Sequence changes in a minibinder against sporulation protein YqfC

The target was sporulation protein YqfC from an unclassified Candidatus Epulonipiscium.

Target sequence: MKKRLTQSGLSNMFKNFTSSIDGVNEAIIGLPLITITGSEDIRIENFSSIVEYSQNIIRLKTKSGIVSIVGENLLAKSMNQEAIVIKGKISGVSLK

Starting binder: PSELEELAEEIAEKIVDDPDIDLTEEQANALRNGINAALNGVPVIVNFEYESDDIEIVVEKLKEYLKEYGIKMDARYLGDGKLILLKLKQ

All structures, and the effect of each mutation, were inferred from computational predictions rather than measured.

Adding K89R to the binder was predicted to make binding no different. Lys89, in a binder loop, only grazed the target's Ala27, and arginine found no lasting contact, so this swap of positive side chains probably had little to act on. The starting design remained the template.

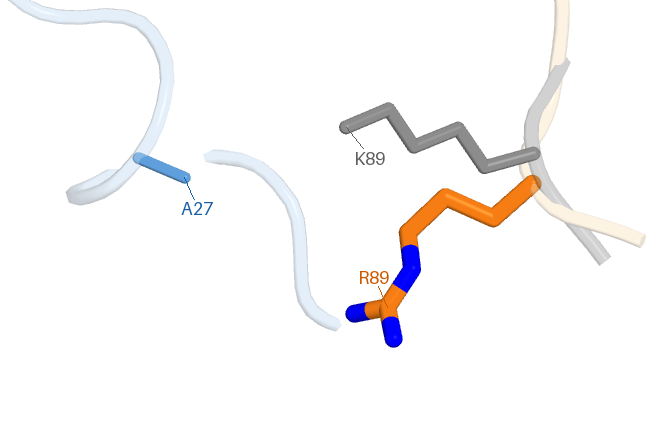
K89R near target Ala27, with the old side chain in gray, the new one in orange and target residues in blue. These views use one predicted model apiece and draw its polar contacts as dashes; the text follows the consensus of the predictions, so the two can differ.

Compared with the template, the N33L+N36H+E49L mutant showed no real change in predicted affinity. In the binder's second helix, Asn33 and Asn36 had hydrogen-bonded to the target backbone at Ile90 and Val93. Leu33 instead lay against the target's Ile36, Ile90 and Ser91, and His36 against Gly92, while Leu49, in a loop, touched target Thr37 as glutamate had. New packing may have offset the lost hydrogen bonds. The template was unchanged.

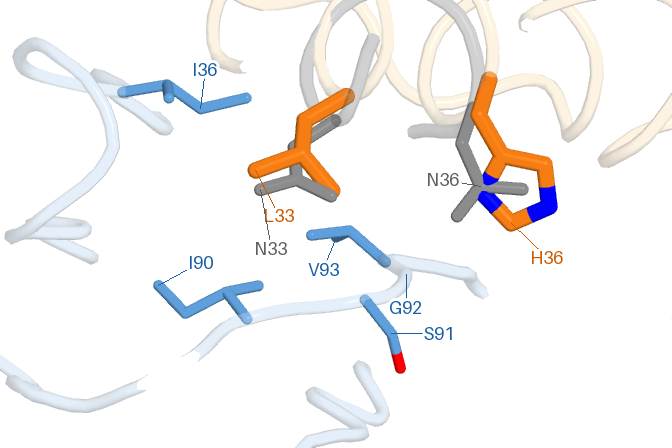
N33L+N36H with target Ile36, Ile90, Ser91, Gly92 and Val93.

The A37V mutant was expected to bind more strongly than the template. Ala37, in the second helix, had touched only the target's Val93, whereas valine reached Ile34 too. The binder's Asn33, Asn40 and Val42 also gained contacts with target Val93, Leu95 and Pro32, respectively. The slightly larger nonpolar side chain probably filled spare room between hydrophobic target residues. This mutant became the template.

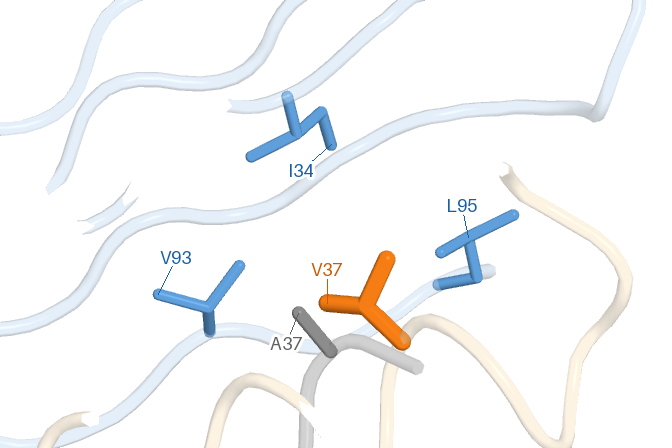
A37V with target Ile34, Val93 and Leu95.

Introducing V46Q made predicted binding far weaker, and it was dropped. Val46 only brushed the target's Ile36, and the mutant could not be placed reliably on the target, so its contacts offer no explanation. However, Val46 sat in the binder's first strand, between residues that paired with the target backbone. Valine suits strands, and a longer, polar glutamine may have unsettled this one.

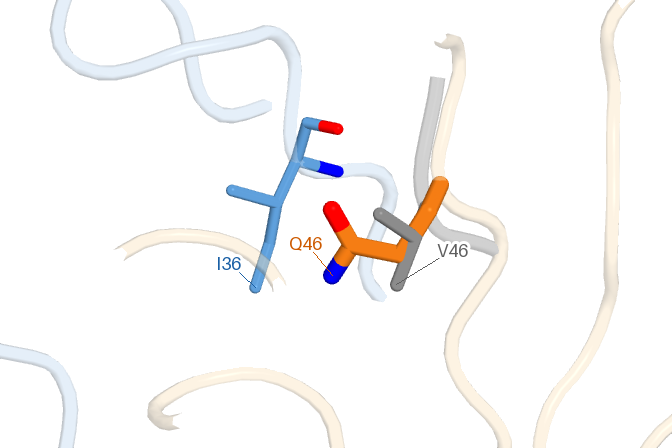
V46Q laid onto the template's pose, beside target Ile36.

Relative to the template, the binder carrying A30P gained predicted affinity. Proline, in the second helix, rested on the target's Gly38 just as alanine had. Nearby, binder Asn29 gained a hydrogen bond to the backbone of target Ser91, and binder Asn47 paired its backbone with Gly38, although Asn47 lost its hydrogen bond to Thr37 and binder Ile45 lost some packing. The rigid ring may have helped seat this part of the helix. A30P joined A37V in the template.

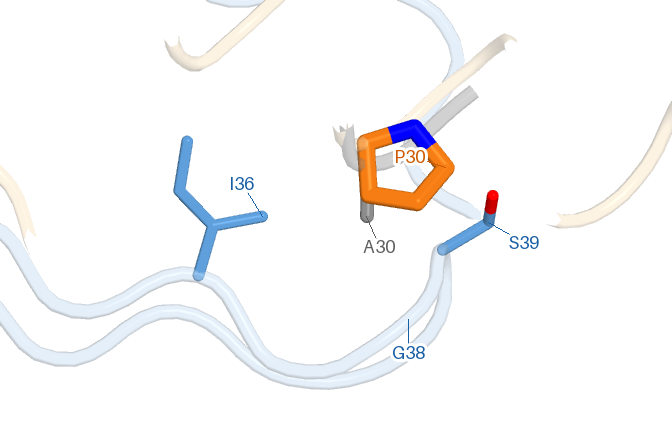
A30P with target Ile36, Gly38 and Ser39.

The N29L mutant was modelled as binding on par with the template. Asn29, in the second helix, had hydrogen-bonded to the target's Ser39 and the backbone of Ser91. Leucine could do neither and only skimmed that surface, while binder Ile45 regained contact with target Leu33. Those hydrogen bonds were apparently dispensable, but with no gain the template kept asparagine.

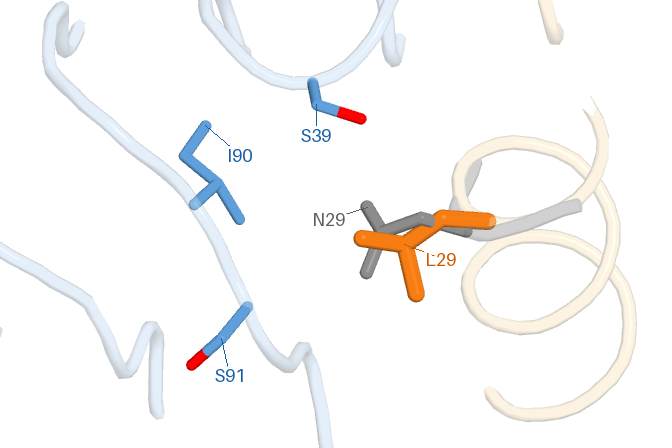
N29L with target Ser39, Ile90 and Ser91.

Adding E5M+N36M+V42Y weakened predicted binding, and the set was discarded. Met5, in the first helix, reached the target's Ser91, where glutamate had only grazed Ser94. Met36 traded a hydrogen bond to the Val93 backbone for packing against target Gly92 and Val93. Tyr42, in the loop before the first strand, added target Leu31 to valine's contacts with Pro32, Ile34 and Leu95. Binder Asn29 also lost its hydrogen bonds. The larger side chains touched more of the target but may have fitted less well, and no single mutation could be blamed.

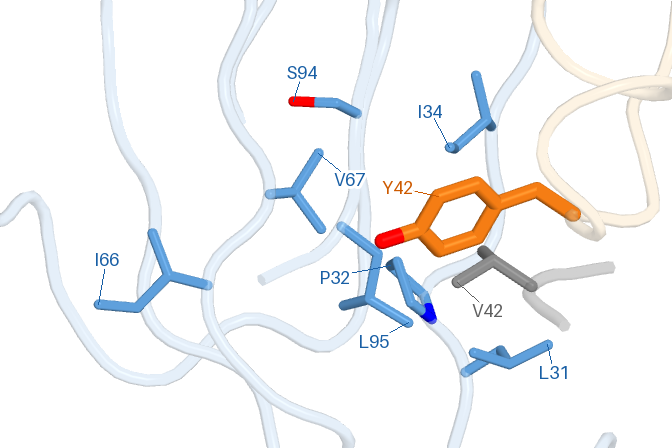
V42Y with surrounding target residues, including Leu31, Pro32, Ile34 and Leu95.

Against the template, the V46D mutant showed a large loss of predicted affinity and was not kept. As with glutamine, no trustworthy complex emerged. Aspartate is charged and poorly suited to strands. With both polar replacements faring so badly, Val46 probably supported the binder's strand or fold, despite its slight contact with target Ile36.

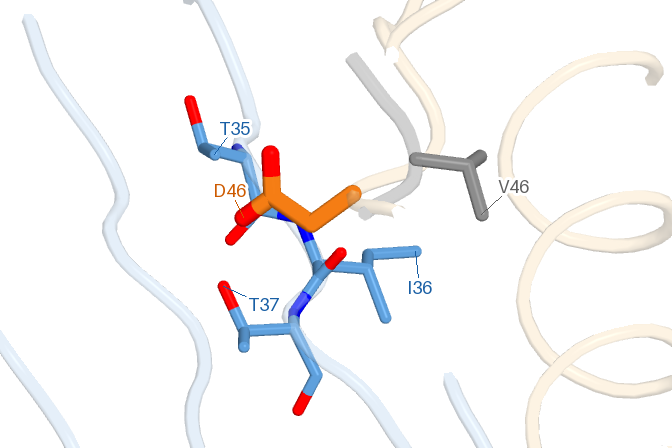
V46D laid onto the template's pose, with target Thr35, Ile36 and Thr37.

The V42M mutant was expected to bind more weakly than the template. Methionine kept this loop position's contacts with target Pro32, Ile34 and Leu95 and extended to Ser64 and Val67, so the contacts alone do not explain the loss. Together with the tyrosine-containing mutant, it suggested that a compact side chain fits this hydrophobic patch better than a long or bulky one. Val42 stayed.

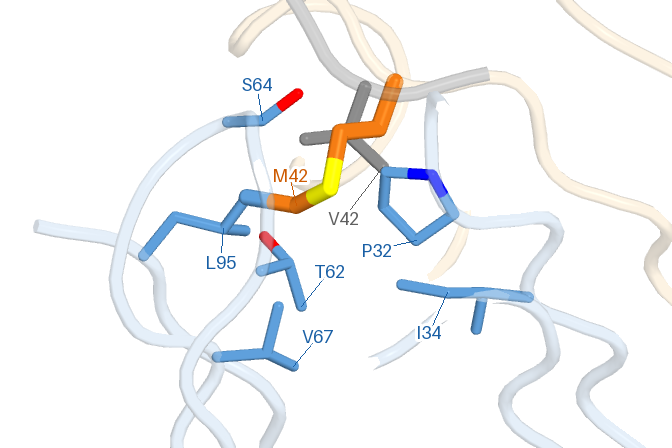
V42M with nearby target residues, including Pro32, Ile34, Ser64, Val67 and Leu95.

Putting G34Y+V44L+I84F into the binder made predicted binding much weaker. In the template, Gly34 in the second helix lay close to target Ile36, Val44 in the first strand sat against Ile34 and Ile36, and Ile84 in the third strand met Phe14 and Phe17. The mutant had no dependable binding arrangement. Every mutation added bulk or changed branching, so crowding was plausible, though its source could not be isolated. None was kept.

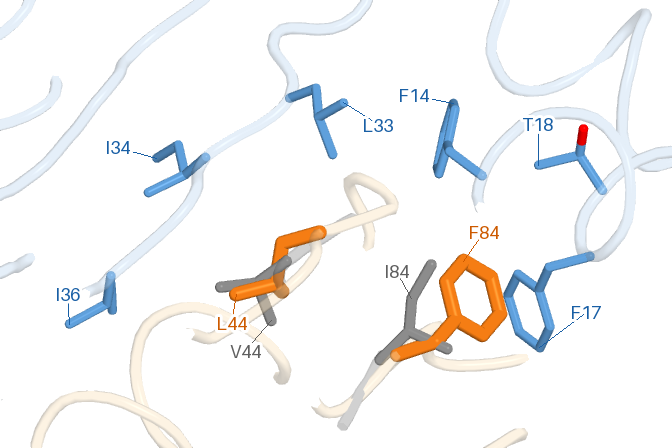
V44L+I84F laid onto the template's pose, with target residues including Phe14, Phe17, Ile34 and Ile36.

Compared with the template, E5Q+N33A+I84F lowered predicted affinity and was set aside. Gln5 remained at the fringe of the interface. Asn33 had lain against target Gly92 and Val93 and hydrogen-bonded to the Val93 backbone, whereas alanine merely brushed Ile36, although binder Asn40 picked up a hydrogen bond to that backbone. Phe84 kept target Phe17 but lost Phe14. The reduced contact at either 33 or 84 could have contributed.

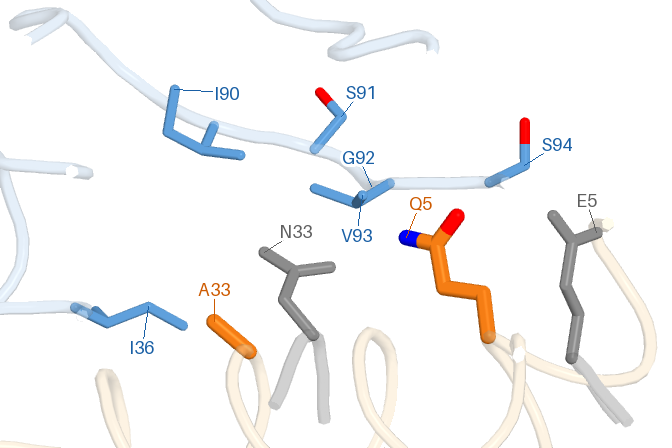
N33A+E5Q with target Ile36 and the stretch from Ile90 to Ser94.

The R76Y mutant was predicted to bind about as well as the template, which kept arginine. Arg76, in the second strand, lay against the target's Phe17 and hydrogen-bonded to Ser20. Tyrosine preserved the Phe17 contact without that bond, while binder Asp74 and Leu86 lost touch with Phe17. An aromatic ring could apparently stand in for arginine's long side chain here.

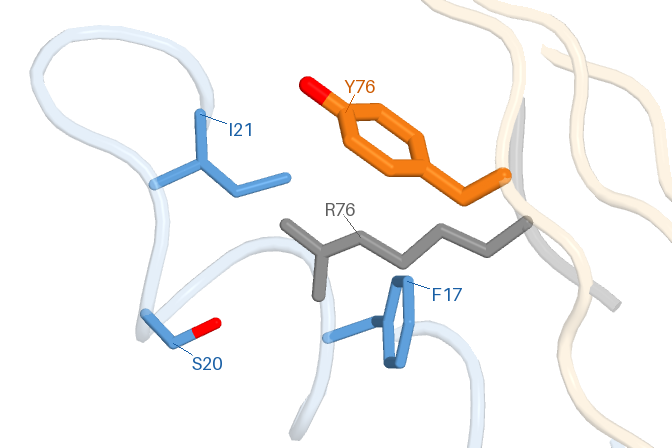
R76Y with target Phe17, Ser20 and Ile21.

Adding D74E+K82R+I84V tightened predicted binding. All three sat on the binder's sheet, facing the target's N-terminal region. Glu74 kept aspartate's contacts with target Phe17 and Ile21, Arg82 reached Leu5 as well as Leu10, and the smaller Val84 still met both Phe14 and Phe17. Binder Ile45 gained target Phe14 and Leu33, and binder Leu86 gained Ile28. These conservative changes may have let the target's helical residues settle more snugly on the sheet, but the credit belonged to the set, which entered the template whole.

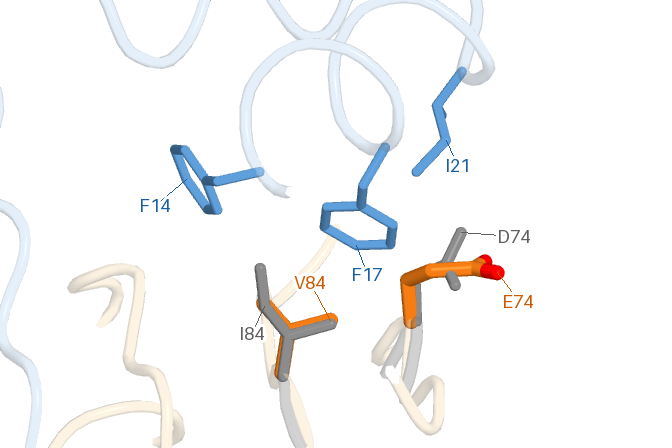
D74E+I84V with target Phe14, Phe17 and Ile21.

Relative to this template, the E5D+D80R+R82P mutant lost a great deal of predicted affinity and was discarded. Asp5 stayed peripheral, Arg80 lost aspartate's light contact with target Lys3 and Leu5, and Pro82 kept Leu5 but lost Leu10. The binder shifted, pulling its Pro43 away from target Phe14 and Leu31 and bringing its Glu49 near the like-charged target Glu40. Proline lacks the backbone NH used in strand pairing, making R82P a plausible but unproven cause.

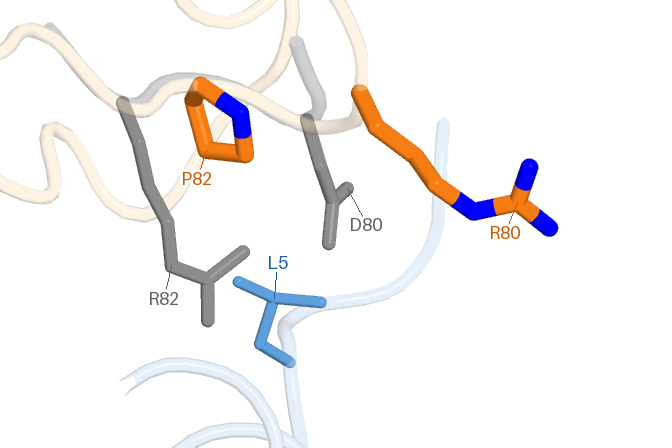
D80R+R82P near target Leu5, with the old binder laid onto the new pose.

The R76P mutant was expected to bind more weakly than the template and was not retained. Proline lost arginine's contacts with target Phe17 and Ser20, and the binder moved. Its second helix gained contacts around target Ser94 and Leu95, but its Val37 left Ile34 and its Pro43 left Phe14 and Leu33. Since tyrosine was tolerated without the Ser20 hydrogen bond, lost Phe17 packing or a distorted strand was the likelier reason.

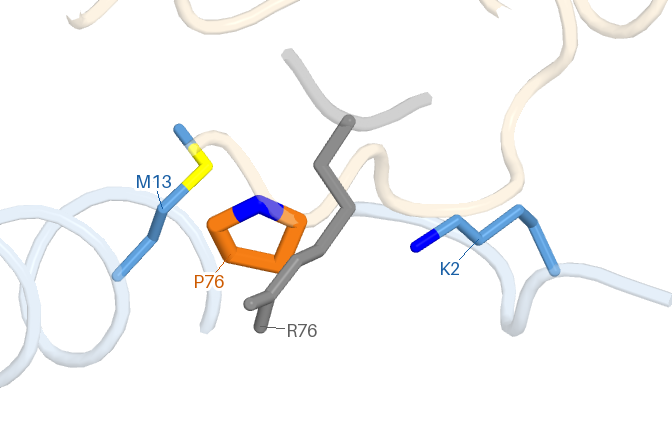
R76P with target Lys2 and Met13, with the old binder laid onto the new pose.

Introducing D80R alone made no appreciable difference to predicted binding, so the template stayed. Asp80, in a loop, only grazed target Lys3 and Leu5, and arginine made no persistent contact. This tolerance suggested that the earlier triple mutant's loss depended on R82P or E5D.

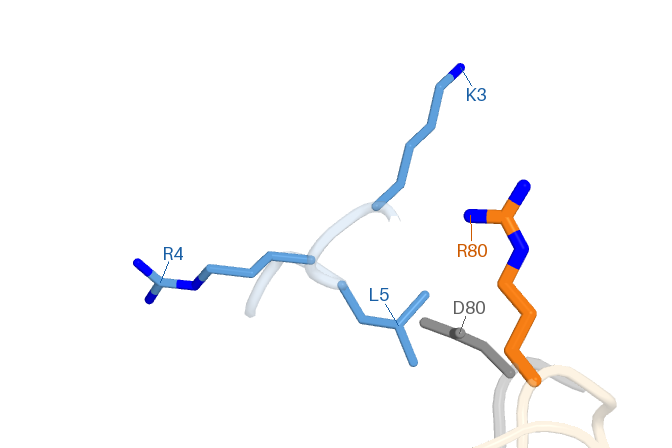
D80R with target Lys3, Arg4 and Leu5.

The best design overall carried A30P+A37V+D74E+K82R+I84V. It was predicted to bind far better than the starting design, with a confidently modelled interface.

Final binder: PSELEELAEEIAEKIVDDPDIDLTEEQANPLRNGINVALNGVPVIVNFEYESDDIEIVVEKLKEYLKEYGIKMEARYLGDGRLVLLKLKQ

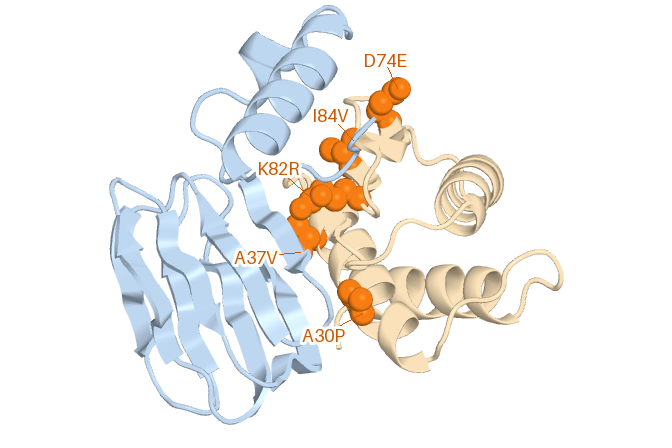
The whole final complex, with the target in pale blue, the binder in pale orange and the side chains that differ from the start as orange spheres.

For this target, the predictions favored a binder that paired backbones with target Ile34, Ile36 and Gly38, here through Pro43, Ile45 and Asn47. Around that pairing they favored compact nonpolar side chains: valine at binder positions 37 and 42 against the hydrophobic patch of target Ile34, Val93 and Leu95, valine at 46 within the strand, and proline at 30 against Gly38. The binder's Asn33 and Asn36 supplied hydrogen bonds to the target backbone at Val93, though a mutant replacing both with other sizeable side chains held level.

On the binder's sheet, the predictions favored covering target Leu5, Leu10, Phe14, Phe17 and Ile21 with Glu74, Arg82 and Val84 together, plus arginine or tyrosine at 76. They argued against polar residues at 46, larger ones at 42 and proline at 76, and less certainly against proline at 82 and phenylalanine at 84, which appeared only in combinations. The changes tried at 29, 80 and 89 mattered little, and touching more target residues did not by itself improve predicted binding.